# A Minibinder for a Peptidylprolyl Isomerase from Albugo candida

The most distinctive residue of this site is a lysine, the last of three in a row on a strand at the target's surface. Its positive charge invites an acidic partner, while the strand's backbone can pair with a strand from a binder. The target is a peptidylprolyl isomerase from Albugo candida, and the sequence shown may be only one domain of it. The binder is a 63-residue minibinder. Every structure and every binding effect described here was computed, and none was measured.

Target sequence: MSEAFTVTKMLDNINKSMGMEDGCTNLNNVTLKKKVDNGILMDITPQEVAYLDTKAKIRHSAMEVSRLQNDEEREIWMREQKKLGNEAFDRKEYLRAADIYLQALTGMTNAKPAVSWMIDYQLQLTCNLAACMLMTKQWHKAKLMCDNALALKSTHVKALQQRAKALVRLNQFHIAR

Starting binder sequence: MTKFEKLADELLDFIKEVLSGFSDWTQKPINIFYGFITGSDTPEPPITEDTEFEVINKNLEEQ

Computed backbone of the complex, before any changes:
């Protein structure tokens, strides 16, 4: 899968381009702002940038999936994405692995009613994504991923174990809800 | 049209395409993507396709 453009990358490129015109005196003069009520401009937050970047990555992979001709190509594509995600995970690149697993889940978009191989991939990718969130201490996201896996298979042992780990950590920080 | 204005318009167009993509995805598994993006059990999107954005170049504001 080719690497997706993101808002962060595009902003960086604009800043580099404008800095070269200005003799490279400042690389952060170009910013993105949102218009709120009353027409006031507010700085976009890092969380909002991350939101846009994640949507851009999901959109990119969904566009790749939409070009696939049949379910056989879709399964091959999803298997390759899972393999790439596993390789990143083995290198302890957990955020990169999470991005790959999340994008691999777009292989389920517009799919016909779920068959056993699709459910298996969805469970595996969702639990792998939860593992990435646990390894990066994103406890709430890990819980959400486990809840999604358990909605598919309420007895899934790995999802139950991962969810329990997340809940213990959420209670320790008093953010369990 | 200036170089900055062209690049800014490209970024704004990209943001619109990114935000409109979910409205084109009315199908499953929307919960996992939304939950992962927001990190919340009761996700409210912080920004939507109706949000207006501007790209500001501080050096040009002073002109």
């Amino acid at each position: 899968m080719s690497e997706a453009f993101t808002v962060t990358k595009m902003l960086d490129n604009i800043n580099k381009s404008m800095g070269m015109e200005d003799g490279c005196t400042n690389l952060n003069n170009v910013t993105l702002k949102k218009k709120v009520d009353n027409g006031i401009l507010m700085d976009i937050t890092p969380q909002e940038v991350a939101y846009l970047d994640t949507k851009a990555k999901i959109r990119h992979s969904a566009m790749e999936v939409s070009r696939l001709q049949n379910d056989e190509e879709r399964e091959i594509w999803m298997r390759e994405q899972k393999k790439l995600g596993n390789e990143a995970f083995d290198r302890k690149e957990y955020l990169r692995a999470a991005d790959i697993y999340l994008q691999a889940l777009t292989g389920m978009t517009n799919a016909k009613p779920a068959v056993s191989w699709m459910i298996d991939y969805q469970l595996q990718l969702t639990c792998n994504l939860a593992a990435c969130m646990l390894m990066t201490k994103q406890w709430h996201k890990a819980k959400l991923m486990c809840d999604n896996a358990l909605a598919l298979k309420s007895t899934h042992v790995k999802a139950l174990q991962q969810r329990a780990k997340a809940l213990v950590r959420l209670n320790q920080f008093h953010i369990a809800r | 049209m200036t170089k900055f204005e062209k690049l800014a318009d490209e970024l704004l167009d990209f943001i619109k395409e990114v935000l409109s993509g979910f409205s084109d995805w009315t199908q499953k598994p929307i919960n996992i993507f939304y939950g992962f993006i927001t990190g919340s059990d009761t996700p409210e999107p912080p920004i939507t396709e109706d949000t207006e954005f501007e790209v500001i170049n501080k050096n040009l504001e002073e002109q």

That lysine is target K35. In the starting model, binder E52 formed a salt bridge with it, and binder residues 52 to 58 ran alongside target residues 29 to 35, joined by backbone hydrogen bonds. Binder helix 1 lay against target helices rich in hydrophobic residues, including V7, M10, L11 and I14. Binder helix 2 covered a second helical surface around I58, L102 and M133. A loop carrying binder I47 rested on target E48, Y51 and L52.

Each mutant below was built from the running best, which at first was the starting design.

## 1. I56→V

Binder I56 sat in the strand, where its backbone hydrogen-bonded to the backbone of target T31 and its side chain packed against target K33. The mutation to valine was tolerated, and the running best stayed as it was. V56 kept both contacts. Both side chains are hydrophobic and similar in shape, which probably explains why the loss of one carbon mattered so little.

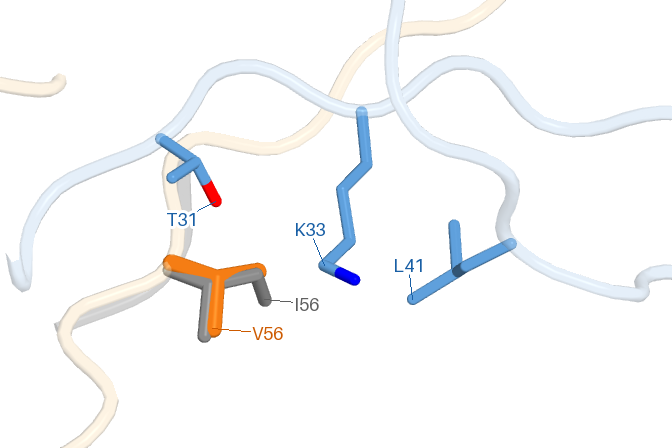
Close-up of I56→V, with the old side chain in gray, the new one in orange and target residues T31, K33 and L41 in blue. Each close-up shows one of several predicted models, with close polar atoms joined by dashes; some don't hold up in repeat predictions, and the text doesn't count them.

## 2. K58→A

Just past the strand, binder K58 shared a backbone-to-backbone hydrogen bond with target N29. The lysine side chain had no listed contact of its own. Removing most of it with alanine left predicted binding unchanged, so the starting design remained the running best. A58 kept the backbone bond and also touched N29, while binder P46 lost its contact with target E48. The likely reason is that the backbone, which the mutation spared, did the work here.

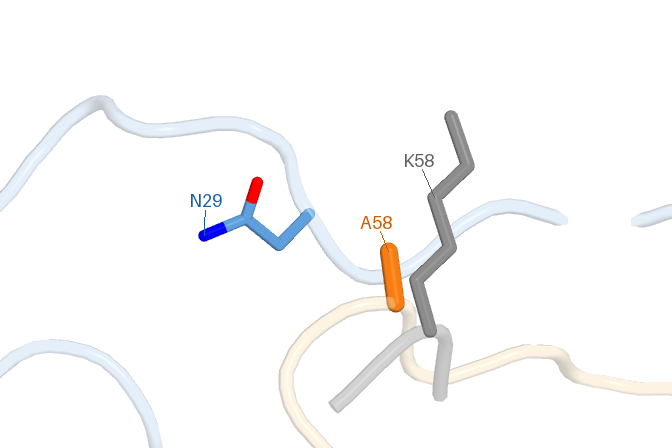
Close-up of K58→A beside target residue N29.

## 3. W25→M

Binder W25, in helix 2, packed against target R59 and A62. Methionine in its place ranked about level with the running best and was not carried forward. M25 kept A62, gave up R59, and reached target I58 and T106 instead. A flexible hydrophobic side chain could apparently find enough replacement contacts to offset the lost aromatic ring.

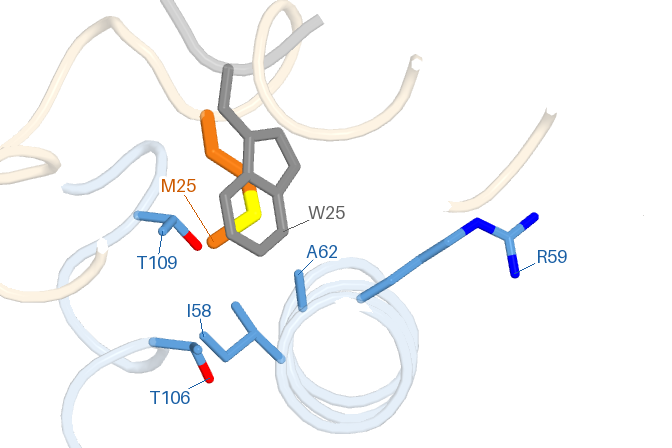
Close-up of W25→M, with target residues I58, R59, A62, T106 and T109.

## 4. L11→H

Binder L11 faced the target from the middle of helix 1, packing against target V7, M10, L11 and I14. Histidine at this position was predicted to be severely damaging, and the running best was kept. H11 held on to M10 and I14 but lost V7 and the target's own L11. Neighbors on the binder suffered too: L7 lost I14, F14 lost A56 and I15 lost V7. A polar ring is probably a poor match for such a hydrophobic patch. A new contact between binder S40 and target H140 did not make up for it.

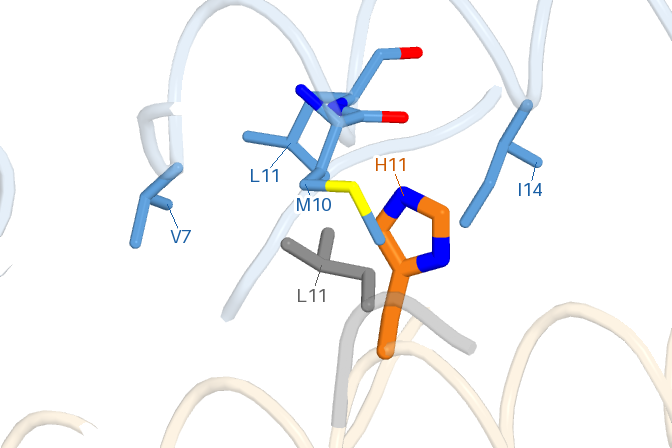
Close-up of L11→H among target residues V7, M10, L11 and I14.

## 5. F14→Y

One helical turn further along, binder F14 packed against target F5, T6, V7, M10 and A56. Tyrosine adds a hydroxyl group to the same ring. Predicted binding was unchanged, and the mutation was not adopted. The Y14 side chain formed a hydrogen bond to the backbone of F5 and still packed on F5, M10 and A56, but no longer on T6 or V7. Elsewhere, binder L19 lost K55 and binder F36 lost M145. The new polar contact may have balanced the lost packing.

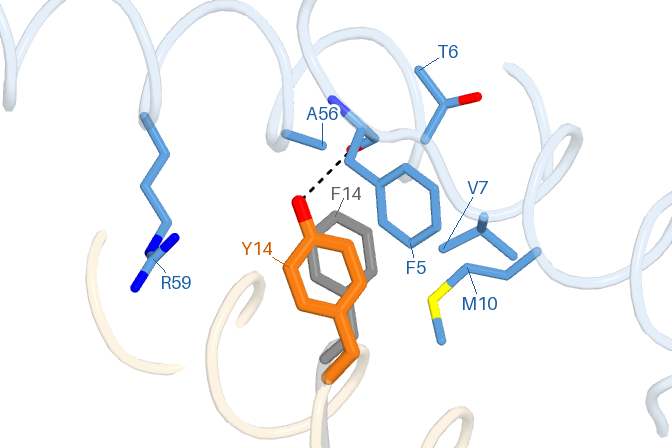
Close-up of F14→Y, with target residues F5, T6, V7, M10, A56 and R59.

## 6. D41→W

Binder D41 lay in the loop after helix 2 and hydrogen-bonded to target H140. Replacing this small acid with a large aromatic residue was predicted to be tolerated, with no change to the running best. W41 made no lasting contact with the target. The lost hydrogen bond therefore seems to have contributed little, although the contacts do not show what, if anything, compensated for it.

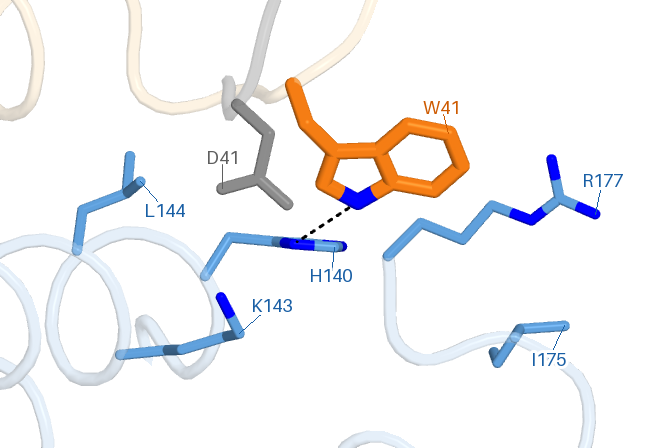
Close-up of D41→W near target residues H140, K143, L144, I175 and R177.

## 7. K58→S

This mutant returned to binder position 58, where the lysine of the running best shared its backbone hydrogen bond with target N29. Serine ranked neither clearly higher nor clearly lower, and the lysine stayed. S58 kept the backbone bond and added no side-chain contact. As with alanine, the side chain appears to matter less here than the backbone.

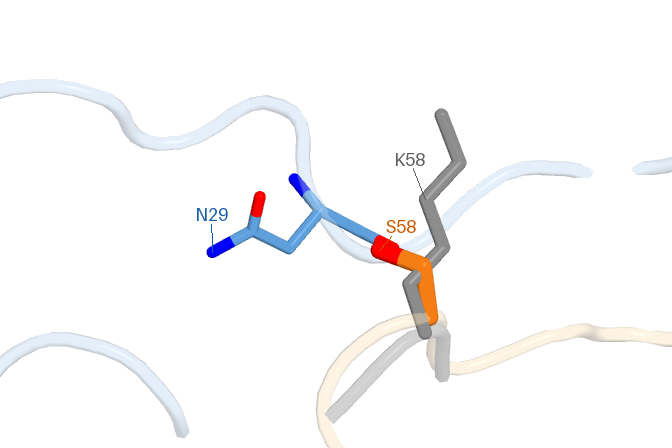
Close-up of K58→S beside target residue N29.

## 8. I32→L

Binder I32, in helix 2, packed against target L105 and N148. Leucine has the same atoms in a different branching pattern. The mutation left predicted binding about where it was, and the running best did not change. L32 kept both contacts and gained M145, while the neighboring binder residue F33 lost L105 and T106. With hydrophobic character preserved, the gain and the losses may have roughly cancelled.

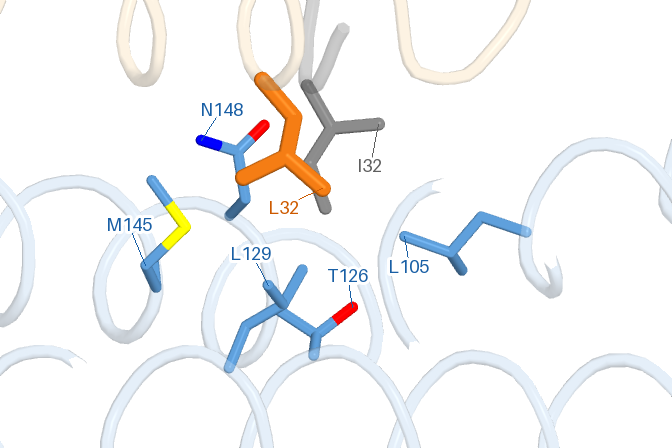
Close-up of I32→L, with target residues L105, T126, L129, M145 and N148.

## 9. F36→M

Near the end of helix 2, binder F36 packed against target T54, L102, L129, M133 and M145, and its backbone hydrogen-bonded to K141. Methionine at this position was predicted to improve binding, and this mutant became the running best. M36 kept M133 but otherwise met a new set of residues: L95, A98, C132 and Q138. The backbone bond to K141 was gone. Binder Q27 gained hydrogen bonds to target Y51 and K55, and V18 gained L52, while I15 lost V7, L19 lost K55 and I32 lost N148. Methionine's slender, flexible side chain may suit this mostly hydrophobic pocket better than a rigid ring, though the wider rearrangement may share the credit.

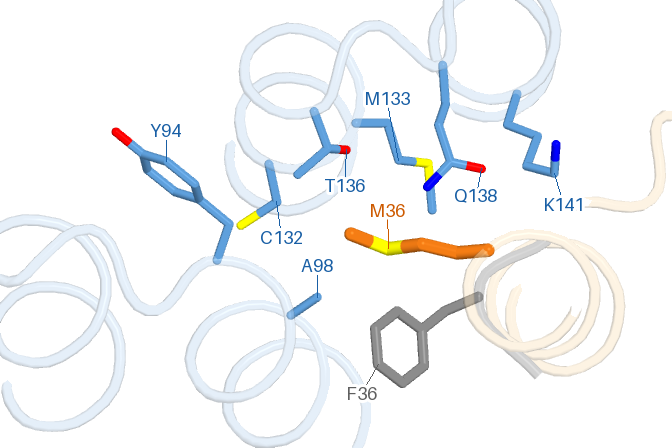
Close-up of F36→M, the old binder laid onto the new pose, with target residues Y94, A98, C132, M133, T136, Q138 and K141.

## 10. F22→I

Binder F22 sat in the loop between the helices. In the new running best, it packed against target K55, I58 and R59. Isoleucine was predicted to impair binding, so F22 was retained. I22 touched only K55. Binder V18 also lost L52, while binder L11 gained the target's L11 and W25 gained L105 and T106. The smaller side chain, without an aromatic face, probably could not cover the same surface.

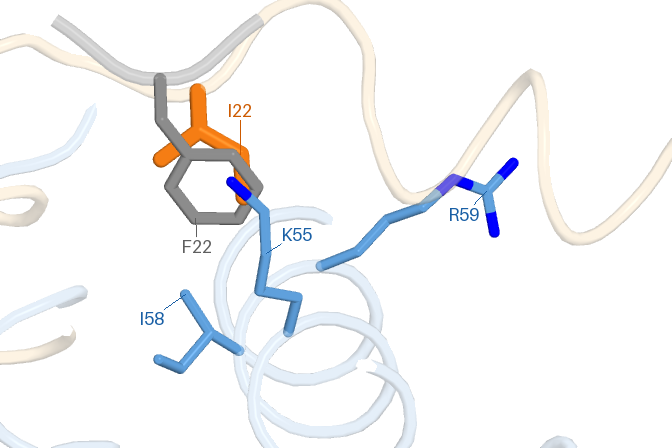
Close-up of F22→I, with target residues K55, I58 and R59.

## 11. I15→M

Binder I15, in helix 1, packed against target L32 in the running best. Methionine was tolerated there, without a reason to replace the isoleucine. M15 still packed on L32. Around it, binder F4 gained I14 and binder F53 lost L32. One hydrophobic side chain had been exchanged for another, which fits the small effect.

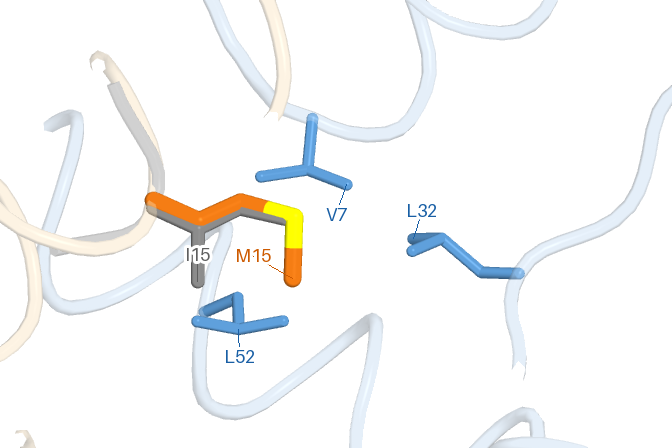
Close-up of I15→M, with target residues V7, L32 and L52.

## 12. E54→T

Binder E54, in the strand, shared a backbone-to-backbone hydrogen bond with target K33 and packed against L41. The salt bridge to K35 seen in the starting model was absent from the running best. Threonine brought no predicted gain or loss, and E54 stayed. T54 preserved both contacts. Other changes were scattered: binder P29 gained L102 and P45 gained Y51, while K3 lost its salt bridge with E21 and P46 lost Y51. The surviving strand pairing probably accounts for the tolerance.

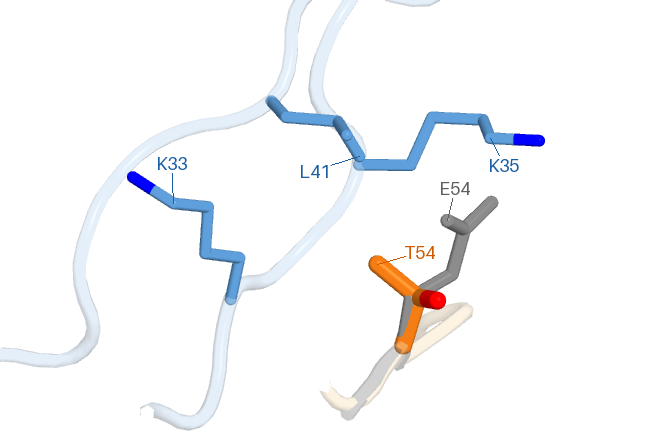
Close-up of E54→T, with target residues K33, K35 and L41.

## 13. E52→Y

Binder E52 met the lysine that opened this account: it paired with K35 through the backbone, packed against it and formed a salt bridge with it. Tyrosine removed the negative charge, yet the mutant ranked about the same and the running best stood. Y52 kept the backbone bond and the packing on K35, and it added L41. Binder F4 also gained I14. The tyrosine ring's added packing may have offset the lost charge pairing.

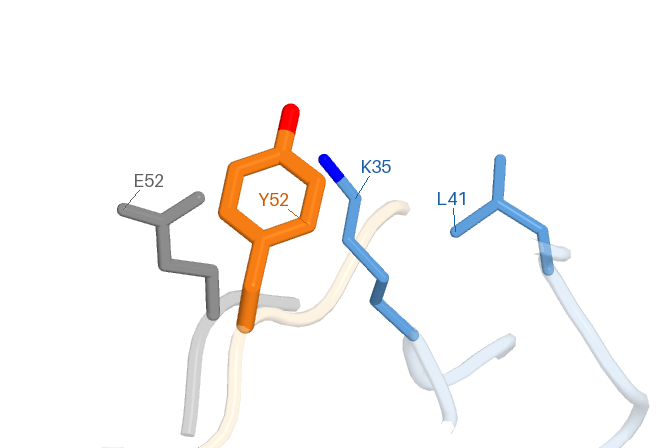
Close-up of E52→Y, with target residues K35 and L41.

## 14. V55→I

Binder V55, in the strand, made only slight contact with target V30, T31 and L32. Isoleucine was tolerated, and the valine was kept. I55 made the same slight contacts, although binder F4 gained I14, L11 gained the target's L11 and W25 gained L105. A side chain so lightly engaged with the target would be expected to have little influence.

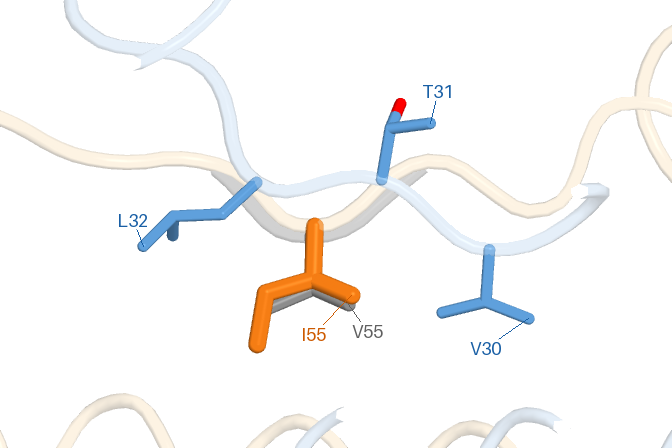
Close-up of V55→I, with target residues V30, T31 and L32.

## 15. I47→V

Binder I47, in the loop before the strand, packed against target E48, Y51 and L52. Valine, one carbon smaller, left predicted binding unchanged and was not carried forward. V47 touched the same three residues. Elsewhere, E17 gained packing on R59, W25 gained L105, and the Y34 side chain gained a hydrogen bond to the backbone of Q47. The similar size and hydrophobic character of the two residues probably explain the result.

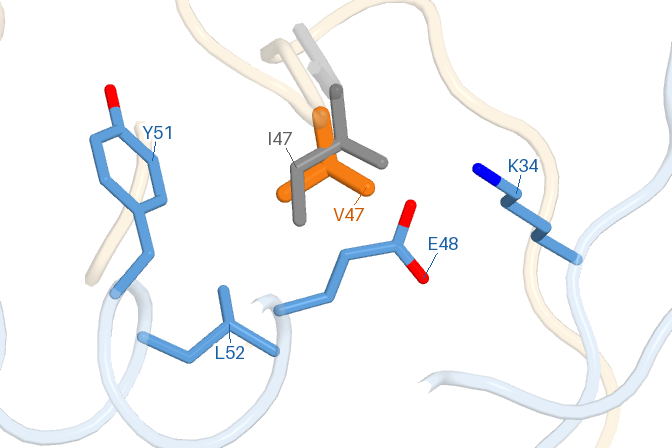
Close-up of I47→V, with target residues K34, E48, Y51 and L52.

## 16. I47→F

The same binder residue, I47, still rested on target E48, Y51 and L52 in the running best. Phenylalanine was predicted to be advantageous, and this mutant became the new running best. F47 kept all three contacts and added I44. Binder P29 also gained L102, I37 gained Q47 and D41 gained H140. The larger aromatic side chain probably covered more of this partly hydrophobic surface, with Y51 a natural partner for its ring.

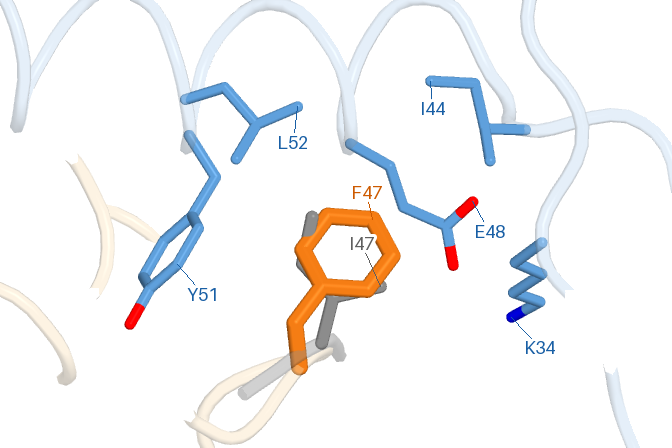
Close-up of I47→F, with target residues K34, I44, E48, Y51 and L52.

## The overall best

The overall best was the F36→M + I47→F mutant, which ranked far higher than the starting design. Its interface was modelled with confidence.

Final binder sequence: MTKFEKLADELLDFIKEVLSGFSDWTQKPINIFYGMITGSDTPEPPFTEDTEFEVINKNLEEQ

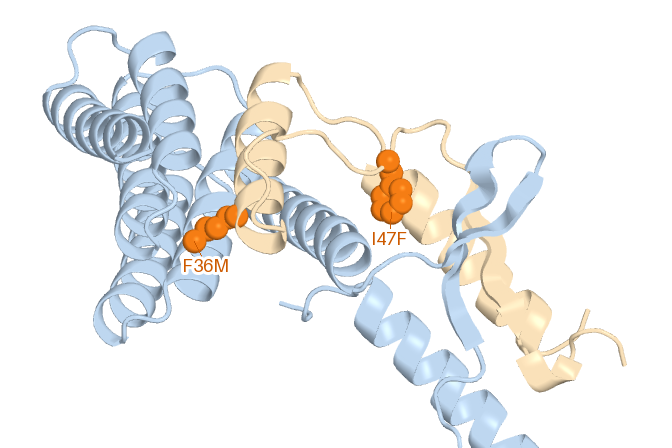
The whole final complex, with the target in pale blue, the binder in pale orange and the side chains that differ from the start as orange spheres.

## What this target wants from a binder

The predictions favored hydrophobic side chains along binder helix 1. Position 11 called for leucine rather than polar histidine against target V7, M10, L11 and I14. Position 14 accepted phenylalanine or tyrosine, and position 15 accepted isoleucine or methionine.

At position 22, the predictions favored an aromatic residue able to span K55, I58 and R59; isoleucine fell short. Position 47 also favored phenylalanine, while isoleucine and valine ranked alike below it. Bulk was not a universal remedy, however. At position 36, methionine outranked phenylalanine, although the accompanying shift in contacts leaves the exact cause uncertain. Elsewhere in helix 2, positions 25 and 32 tolerated changes between hydrophobic residues.

Along the lysine-bearing strand, backbone pairing persisted in every mutant at positions 52, 54, 56 and 58, and none of those side-chain changes clearly altered predicted binding. Acidic residues suit K35, but the results at 52 and 54 suggest that they are not essential one at a time. Position 41 was similarly permissive.

The predictions therefore favor keeping the strand pairing, filling the hydrophobic helical surfaces with side chains of fitting shape, and avoiding polar groups at position 11 or a smaller side chain at position 22.